Mutating a minibinder against an Actinomycetes phosphatase

Target, a phosphatase from Actinomycetes (possibly one domain of it): MPAPAETAVLFDVDGTLVDAVANQRGIWSTWAVRFGLDGDEAYSVALRTRPVETAAHFLPQADRADALEYFQRLEDDDVREGQYESFAGVDRLLHALEPGRWALVTANLRRRVEGRFRRLDLPVPLDLPVPQVIVDAEIPALSDAATDVLRFVG

Starting binder: MRLAIFLIIKRPPDGSNEVTVIIIFPDGSSRTRTVRLSGMTLEEFFEKVLKLVRKIKKSFKDDDGEGLFELSPEELEEEEE

The predicted pose of the binder on its target:
């Protein structure tokens, strides 16, 4: 007898499940001050780029590694101490879905997503048998994530 | 598992009132739909996602499954009971 069809829902995290816009704006403003940059300009670029690309946009090669490490530290601090919420309905949604039938697609580090979900009392799917996929927010990375998801299901 | 279907749900990072749903079928093909949340809260949209997931799960238990590959993001806007 063939196995039943499997359906899984993959959610983006930031902007879809977790409302952290003010947090991200604040992180980039703090980051910008450290490097003598304008906070509004830094955030505007960051909305359309990955942190590596954002640092490259504003800073010479020699400063990029340090700038990225500083951003990473600011984001880690925000996971522990920042002000963020899940969007309305997310708590009910994730608790109503069967474990193993949903997962996350994110370009962020597992430890950060896990930390935010624990603070928000959301189910943490990273320990479930459903594959986790790291996705850059740009179209090519999403296409790669879709391929990886099919590989994990099969 | 030749019948796995994945729904990827994401929103633009600027918080616009849109949700993108990407359906990935077992053959690796995909369909993308953008759903506008005009007059619908994100919470109401998530309730429609739950209904869709349950409907897909039920439909895929039938042996007559050829029509199931025609599921689309439009079914997220199905009329309510």
């Amino acid at each position: 007898m063939p196995a039943p069809a499997e359906t899984a829902v993959l959610f983006d995290v930031d902007g879809t499940l977790v409302d952290a816009v003010a947090n991200q704006r604040g992180i980039w403003s703090t980051w910008a001050v450290r490097f003598g940059l304008d906070g509004d300009e830094a955030y505007s670029v960051a909305l359309r780029t990955r942190p590596v690309e954002t640092a490259a946009h504003f800073l010479p090669q020699a400063d990029r590694a340090d700038a990225l490490e500083y951003f990473q530290r600011l984001e880690d601090d925000d996971v522990r101490e920042g002000q963020y919420e899940s969007f309305a309905g997310v708590d009910r949604l994730l608790h109503a879905l069967e474990p193993g039938r949903w997962a996350l697609v994110t370009a962020n580090l597992r430890r950060r997503v896990e930390g935010r979900f624990r603070r928000l009392d959301l189910p943490v799917p990273l320990d479930l048998p459903v594959p986790q996929v790291i996705v850059d927010a740009e179209i090519p990375a999403l296409s790669d994530a879709a391929t990886d998801v099919l590989r994990f299901v099969g | 598992m030749r019948l796995a279907i994945f729904l990827i749900i994401k929103r633009p990072p600027d918080g616009s009132n849109e949700v993108t749903v990407i359906i990935i079928f077992p053959d690796g093909s995909s369909r993308t739909r953008t759903v506008r949340l005009s007059g619908m809260t994100l919470e109401e949209f998530f309730e429609k996602v739950l209904k869709l997931v349950r409907k897909i799960k039920k439909s895929f238990k039938d042996d007559d499954g050829e029509g199931l590959f025609e599921l689309s993001p439009e079914e997220l806007e199905e009329e309510e009971e």

All structures and binding outcomes here are computed predictions, not measurements.

1. Is F46H/F60D likely to make the binder stickier toward the target? Prediction: No, likely far less sticky. In the starting binder's helix, F46 rests against target V90 and L93, while F60 only grazes target A5 and T7. The mutant cannot be placed reliably on the target. Polar histidine probably suits that greasy patch poorly, though F60D may share the blame. The starting design stays.

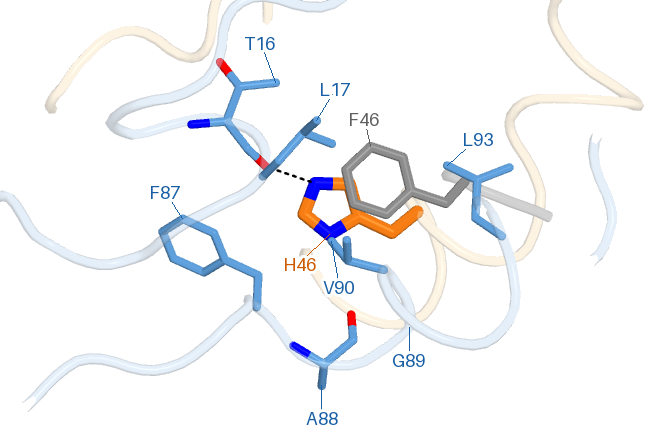
F46H near target F87, V90 and L93, with the old side chain gray, the new one orange and target residues blue. Each close-up shows one of several predicted models, with close polar atoms joined by dashes; the text follows the consensus of the predictions, so the two can differ.

2. Does A4Q/R11E/L50I make this a weaker binder? Prediction: Yes, much weaker, and it is dropped. On the binder's first strand, A4 touches target E6, and R11 hydrogen-bonds to target G15 and T16. Binder L50, in the helix, meets target L93, A96 and L97. No dependable complex emerges. Reversing the charge at 11 or moving the side-chain branch at 50 could each disturb the fit, but the effects cannot be separated.

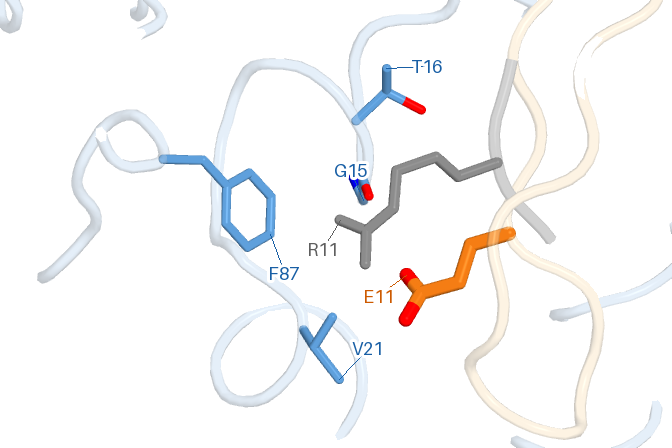
R11E beside target G15 and T16.

3. What does I5H/K10E do to affinity for the target? Prediction: Leaves it about the same, so the starting design stays. Binder H5 keeps the backbone hydrogen bond to target A8, loses the one to E6 and touches A3. Binder E10 brings a negative charge near target D12 but adds contact with L142, and binder V53 reaches target R101. Gains and losses may cancel.

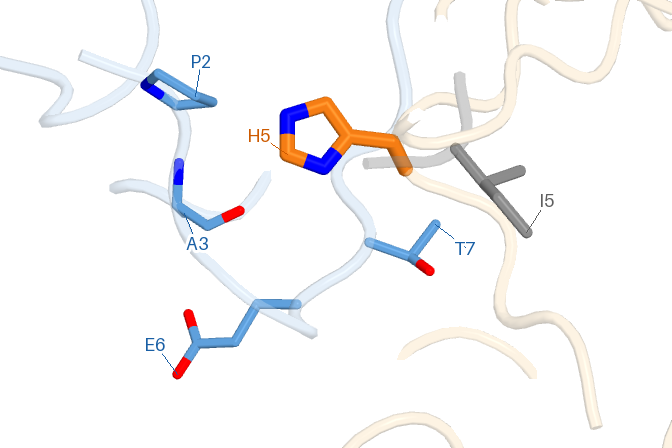
I5H near target A3, E6 and T7.

4. Does E43K/E47D damage the interface? Prediction: Yes, binding likely suffers, and the mutant is rejected. In the binder's helix, E43 lies against target A88 and G89, and E47 forms a salt bridge with target R92. The mutant's position is uncertain. Shorter aspartate may struggle to reach that arginine, and a lysine nearby may repel it.

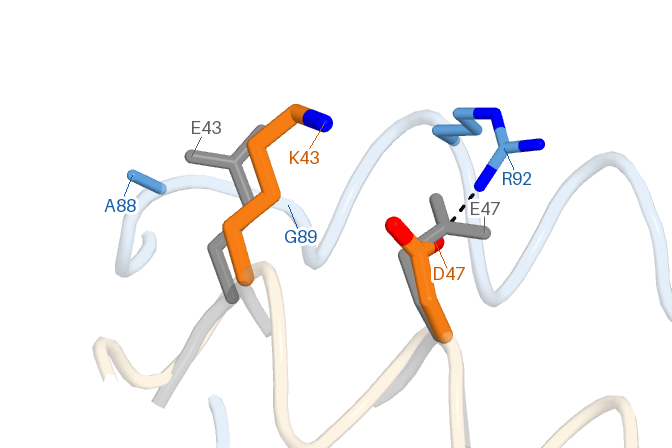
E43K/E47D facing target A88, G89 and R92.

5. Is I9L/I22K/L50G likely to make the binder stickier? Prediction: No, likely far less sticky. Binder I9 sits against target V9 and F11, and binder I22, on the second strand, against target L142. The mutant finds no convincing placement and is discarded. Plausible costs include a reshaped side chain at 9, a charge against a leucine at 22, and a helix-loosening glycine that removes L50's hydrophobic contacts.

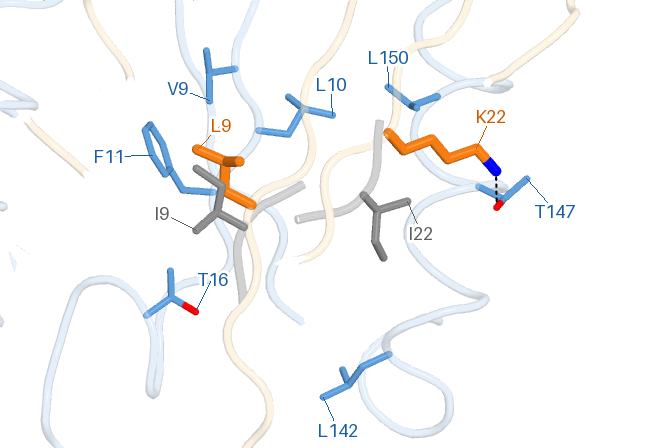
I9L/I22K with target V9, F11 and L142.

6. Does L3P/L7S/K10I make this a weaker binder? Prediction: Yes, far weaker, so the starting design remains. Binder L7 hydrogen-bonds through its backbone to target A8 and L10 and leans on V9. Binder K10 touches target D12, while L3, in a loop, hardly reaches target E6. The mutant gives no trustworthy complex. Small, polar serine may undermine the paired strands, though the other mutations could contribute.

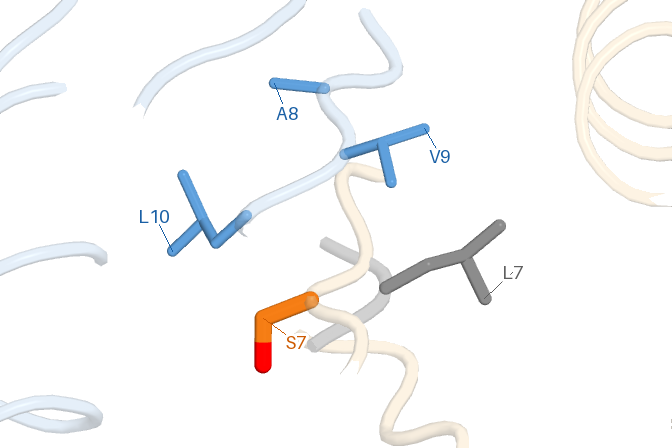
L7S, laid onto the earlier design's pose, beside target A8, V9 and L10.

7. What does A4S/F6Y do to affinity? Prediction: Raises it, and this mutant becomes the best design so far. Binder S4 exchanges alanine's contact with target E6 for a hydrogen bond to R101. The ring at binder position 6 keeps target A8 and L10 but trades V149 and V153 for P131 and I134. The binder settles differently, and its K57 loses both a salt bridge with target E98 and an unfavorable closeness to R101. Either new hydroxyl might encourage this arrangement.

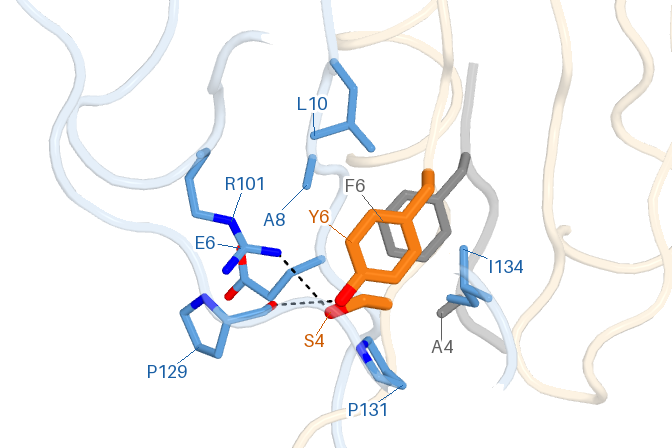
A4S/F6Y among target A8, L10, R101, P131 and I134.

8. Does P13K/D14S damage the interface? Prediction: No, binding likely holds, but with no gain the mutant is not kept. In a binder loop, P13 touches target L47 and D14 skims it, whereas neither replacement makes a lasting contact. The binder moves: its L3 meets target A8 and L128, and its S4 swaps the bond to target R101 for a backbone bond to E6. The loop's contacts appear dispensable.

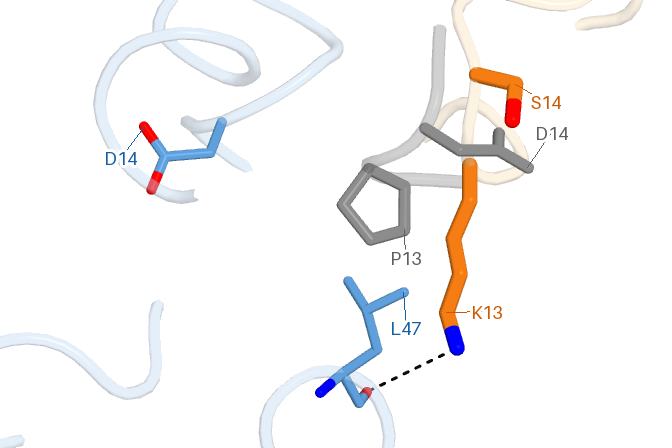
Binder P13K/D14S near target D14 and L47.

9. Is S4M/I9W/V53Y likely to make the binder stickier? Prediction: No, likely far less sticky, and it is set aside. Binder S4 bonds to target R101, I9 lies against target F11 within the strand pairing, and V53, in the helix, touches target T7. All three grow, and no reliable complex results. Crowding is a reasonable guess, particularly from tryptophan, and methionine also lacks serine's hydroxyl.

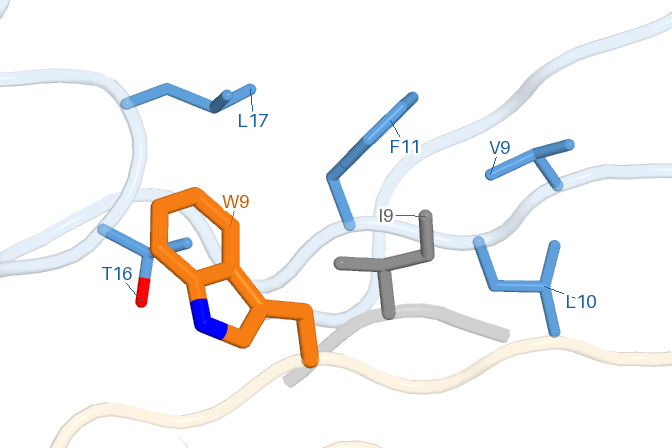
I9W beside target V9, L10 and F11.

10. Does L7G/F60R/D64Y make this a weaker binder? Prediction: Yes, much weaker, so the mutant from trial 7 stays. There, binder L7 contacts target T7 and V9, F60 touches target A5, and D64 sits in a loop away from lasting contact. The new mutant cannot be positioned with confidence. Glycine removes a hydrophobic side chain and favors strands poorly. As in trial 6, suspicion falls on losing L7, without proof.

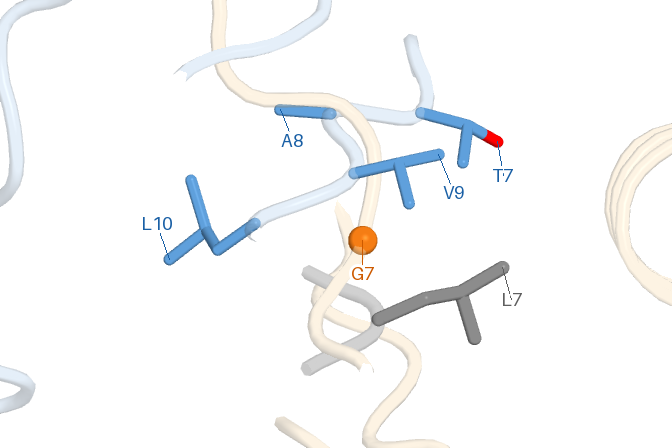
L7G, laid onto the earlier design's pose, opposite target T7, A8, V9 and L10.

11. What does I5V/E18R do to affinity? Prediction: Raises it, and both mutations carry forward. Binder V5 keeps the backbone bonds to target E6 and A8. On the binder's second strand, R18 reaches target A141 where glutamate had no regular partner, I22 gains target I134, and I24 gains P131 and V133. This broader contact may outweigh the loss of binder S4's bond to target R101, L7's contact with target T7 and R11's bond to target G15.

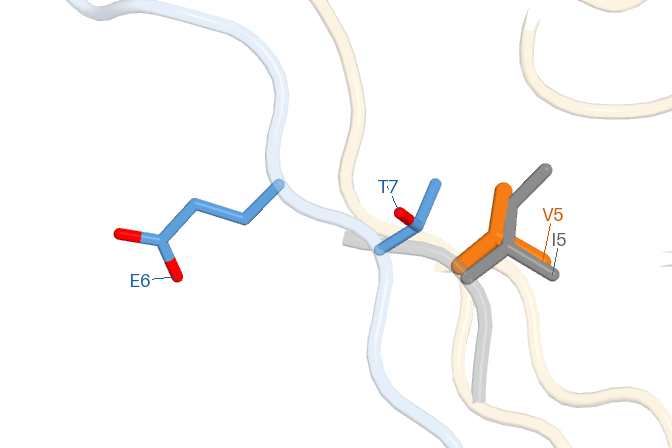
I5V beside target E6 and T7.

12. Does K10Q/L50M damage the interface? Prediction: Yes, binding likely suffers greatly, and the mutant is dropped. Binder Q10 still touches target D12 and adds contact with A141 and a hydrogen bond to L142's backbone, while binder I8 gains target I139. Binder M50, however, keeps none of leucine's contacts with target L93, A96 and L97. That loss seems the likelier cause, although glutamine also removes a positive charge beside target D12.

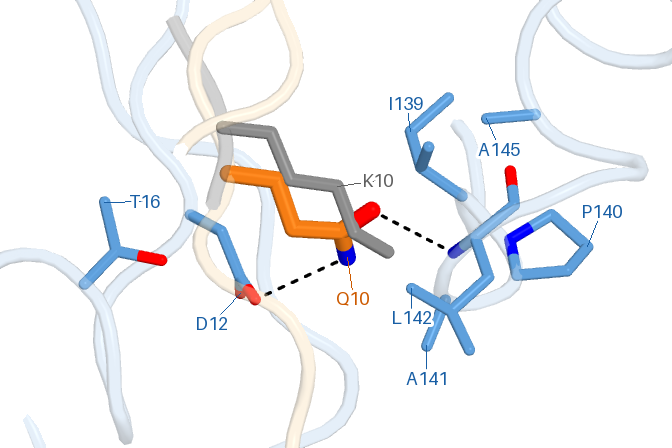
K10Q near target D12, A141 and L142.

13. Is I9V/P13E/L42H likely to make the binder stickier? Prediction: Yes, likely stickier, making it the best design so far. Binder V9 keeps its backbone bonds to target L10 and D12 and its contact with F11, but leaves target V9. Binder E13 brushes target L47, and H42, in the helix, meets target F87 as leucine did. Valine suits strands and histidine can stack with aromatic rings, but these contacts do not explain the gain.

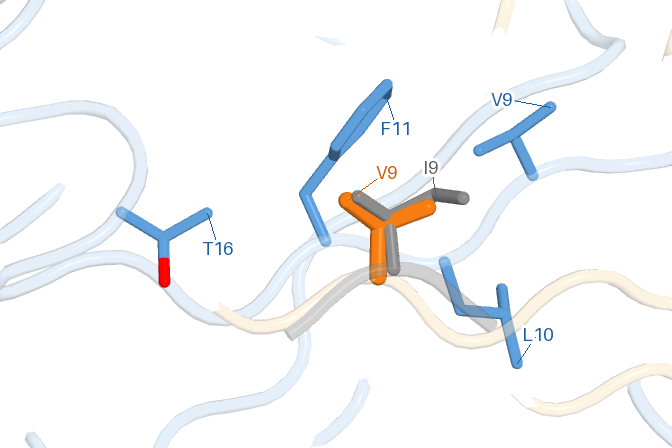
Binder I9V against target V9, L10 and F11.

14. Does Y6L/I8W make this a weaker binder? Prediction: Yes, weaker, and it is not kept. Binder L6 gives up tyrosine's contacts with target P131 and I134 and touches A146. Binder W8 keeps target L10 but exchanges E138 and A141 for L142. The binder reorients, separating its K10 from target L142, R18 from target A141 and I22 from target I134. Moving bulk from position 6 to 8 may spoil the fit against this target helix.

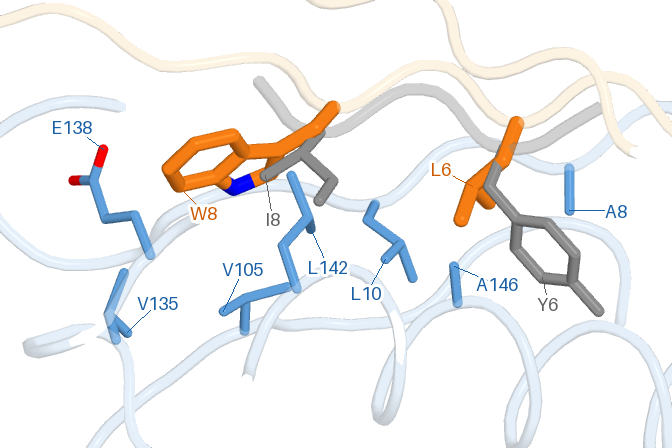
Y6L/I8W among target A8, L10, E138, L142 and A146.

15. What does Y6T/E13T/K57S do to affinity? Prediction: Reduces it, so the mutant from trial 13 stays. Binder T6 touches only target L10, abandoning A8, P131 and I134. Binder positions 13 and 57 have only faint contacts to lose. Binder V53 replaces L50 against target L97, and binder K10 and R18 again let go of target L142 and A141. Together with trial 14, this suggests that position 6 needs a ring's reach.

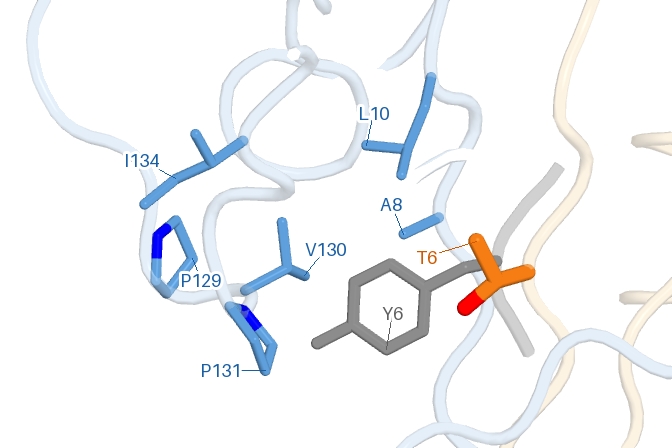
Y6T near target A8, L10, P131 and I134.

16. Does L3M/P12L/D63G damage the interface? Prediction: No, it likely benefits binding, and all three mutations are kept. At the end of the binder's first strand, L12 rests against target D144, which proline only grazed. Binder M3 remains marginal near target A5 and E6, and G63, in a loop, has no regular partner. Replacing proline may help the strand, but no mutant tests that alone.

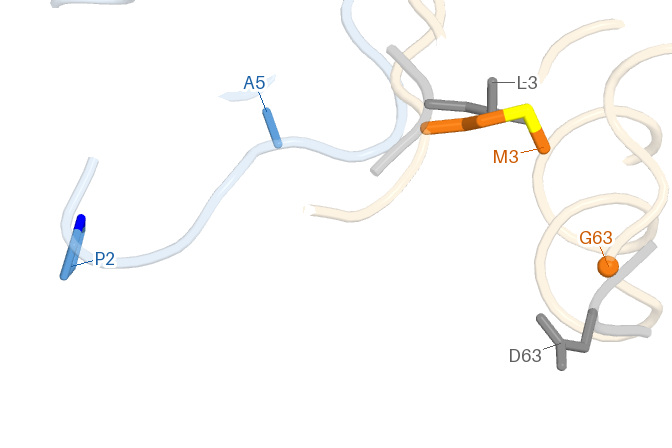
L3M/D63G, with target P2 and A5.

17. Is K10E/I56A likely to make the binder stickier? Prediction: No, likely less sticky, and it is rejected. Binder K10 by now forms a salt bridge with target D12 and a hydrogen bond to L142's backbone. Glutamate loses both and sets like charges together. Binder A56 scarcely reaches target T7, which isoleucine contacted, and binder I8 and F46 lose target A141 and L17, respectively. K10E may cost more than in trial 3 because lysine lacked those bonds then, or I56A may account for the difference.

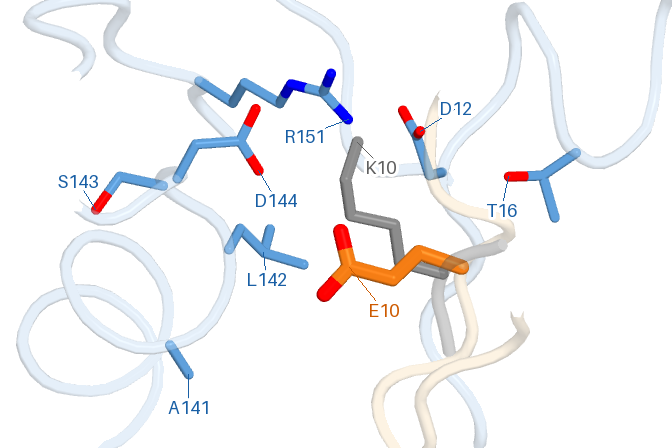
K10E near target D12, L142 and D144.

The best design overall comes from trial 16 and carries L3M/A4S/I5V/F6Y/I9V/P12L/P13E/E18R/L42H/D63G. It is predicted to bind far better than the start, with a confidently modelled interface.

Final binder: MRMSVYLIVKRLEDGSNRVTVIIIFPDGSSRTRTVRLSGMTHEEFFEKVLKLVRKIKKSFKDGDGEGLFELSPEELEEEEE

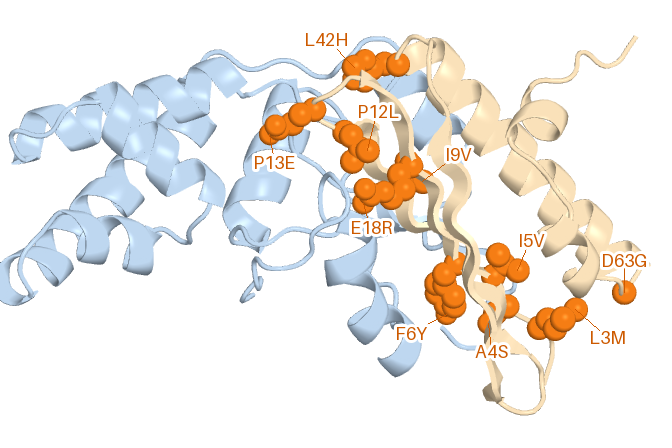
The final complex, with the target pale blue, the binder pale orange and side chains that differ from the start as orange spheres.

What does this target want? Since mutations always came in groups, preferences at single positions are inferences. The predictions favor a binder strand whose positions 5, 7 and 9 pair through their backbones with target E6, A8, L10 and D12, followed by R11 bonding to target T16. Valine serves at binder 5 and 9, and leucine at 7. They also favor tyrosine at binder 6 and isoleucines at 8, 22 and 24, together covering target L10 and the stretch from P131 to L142.

In the binder's helix, the predictions favor F46 and L50 against the hydrophobic patch around target L93, and I56 against target T7. The preferred polar contacts are binder K10 with target D12, binder E47 with target R92, and binder R18 with the backbone of target A141 and S143. They argue against shrinking binder positions 6 or 7, putting tryptophan at 8 or 9, replacing F46 or L50, and disrupting those salt bridges.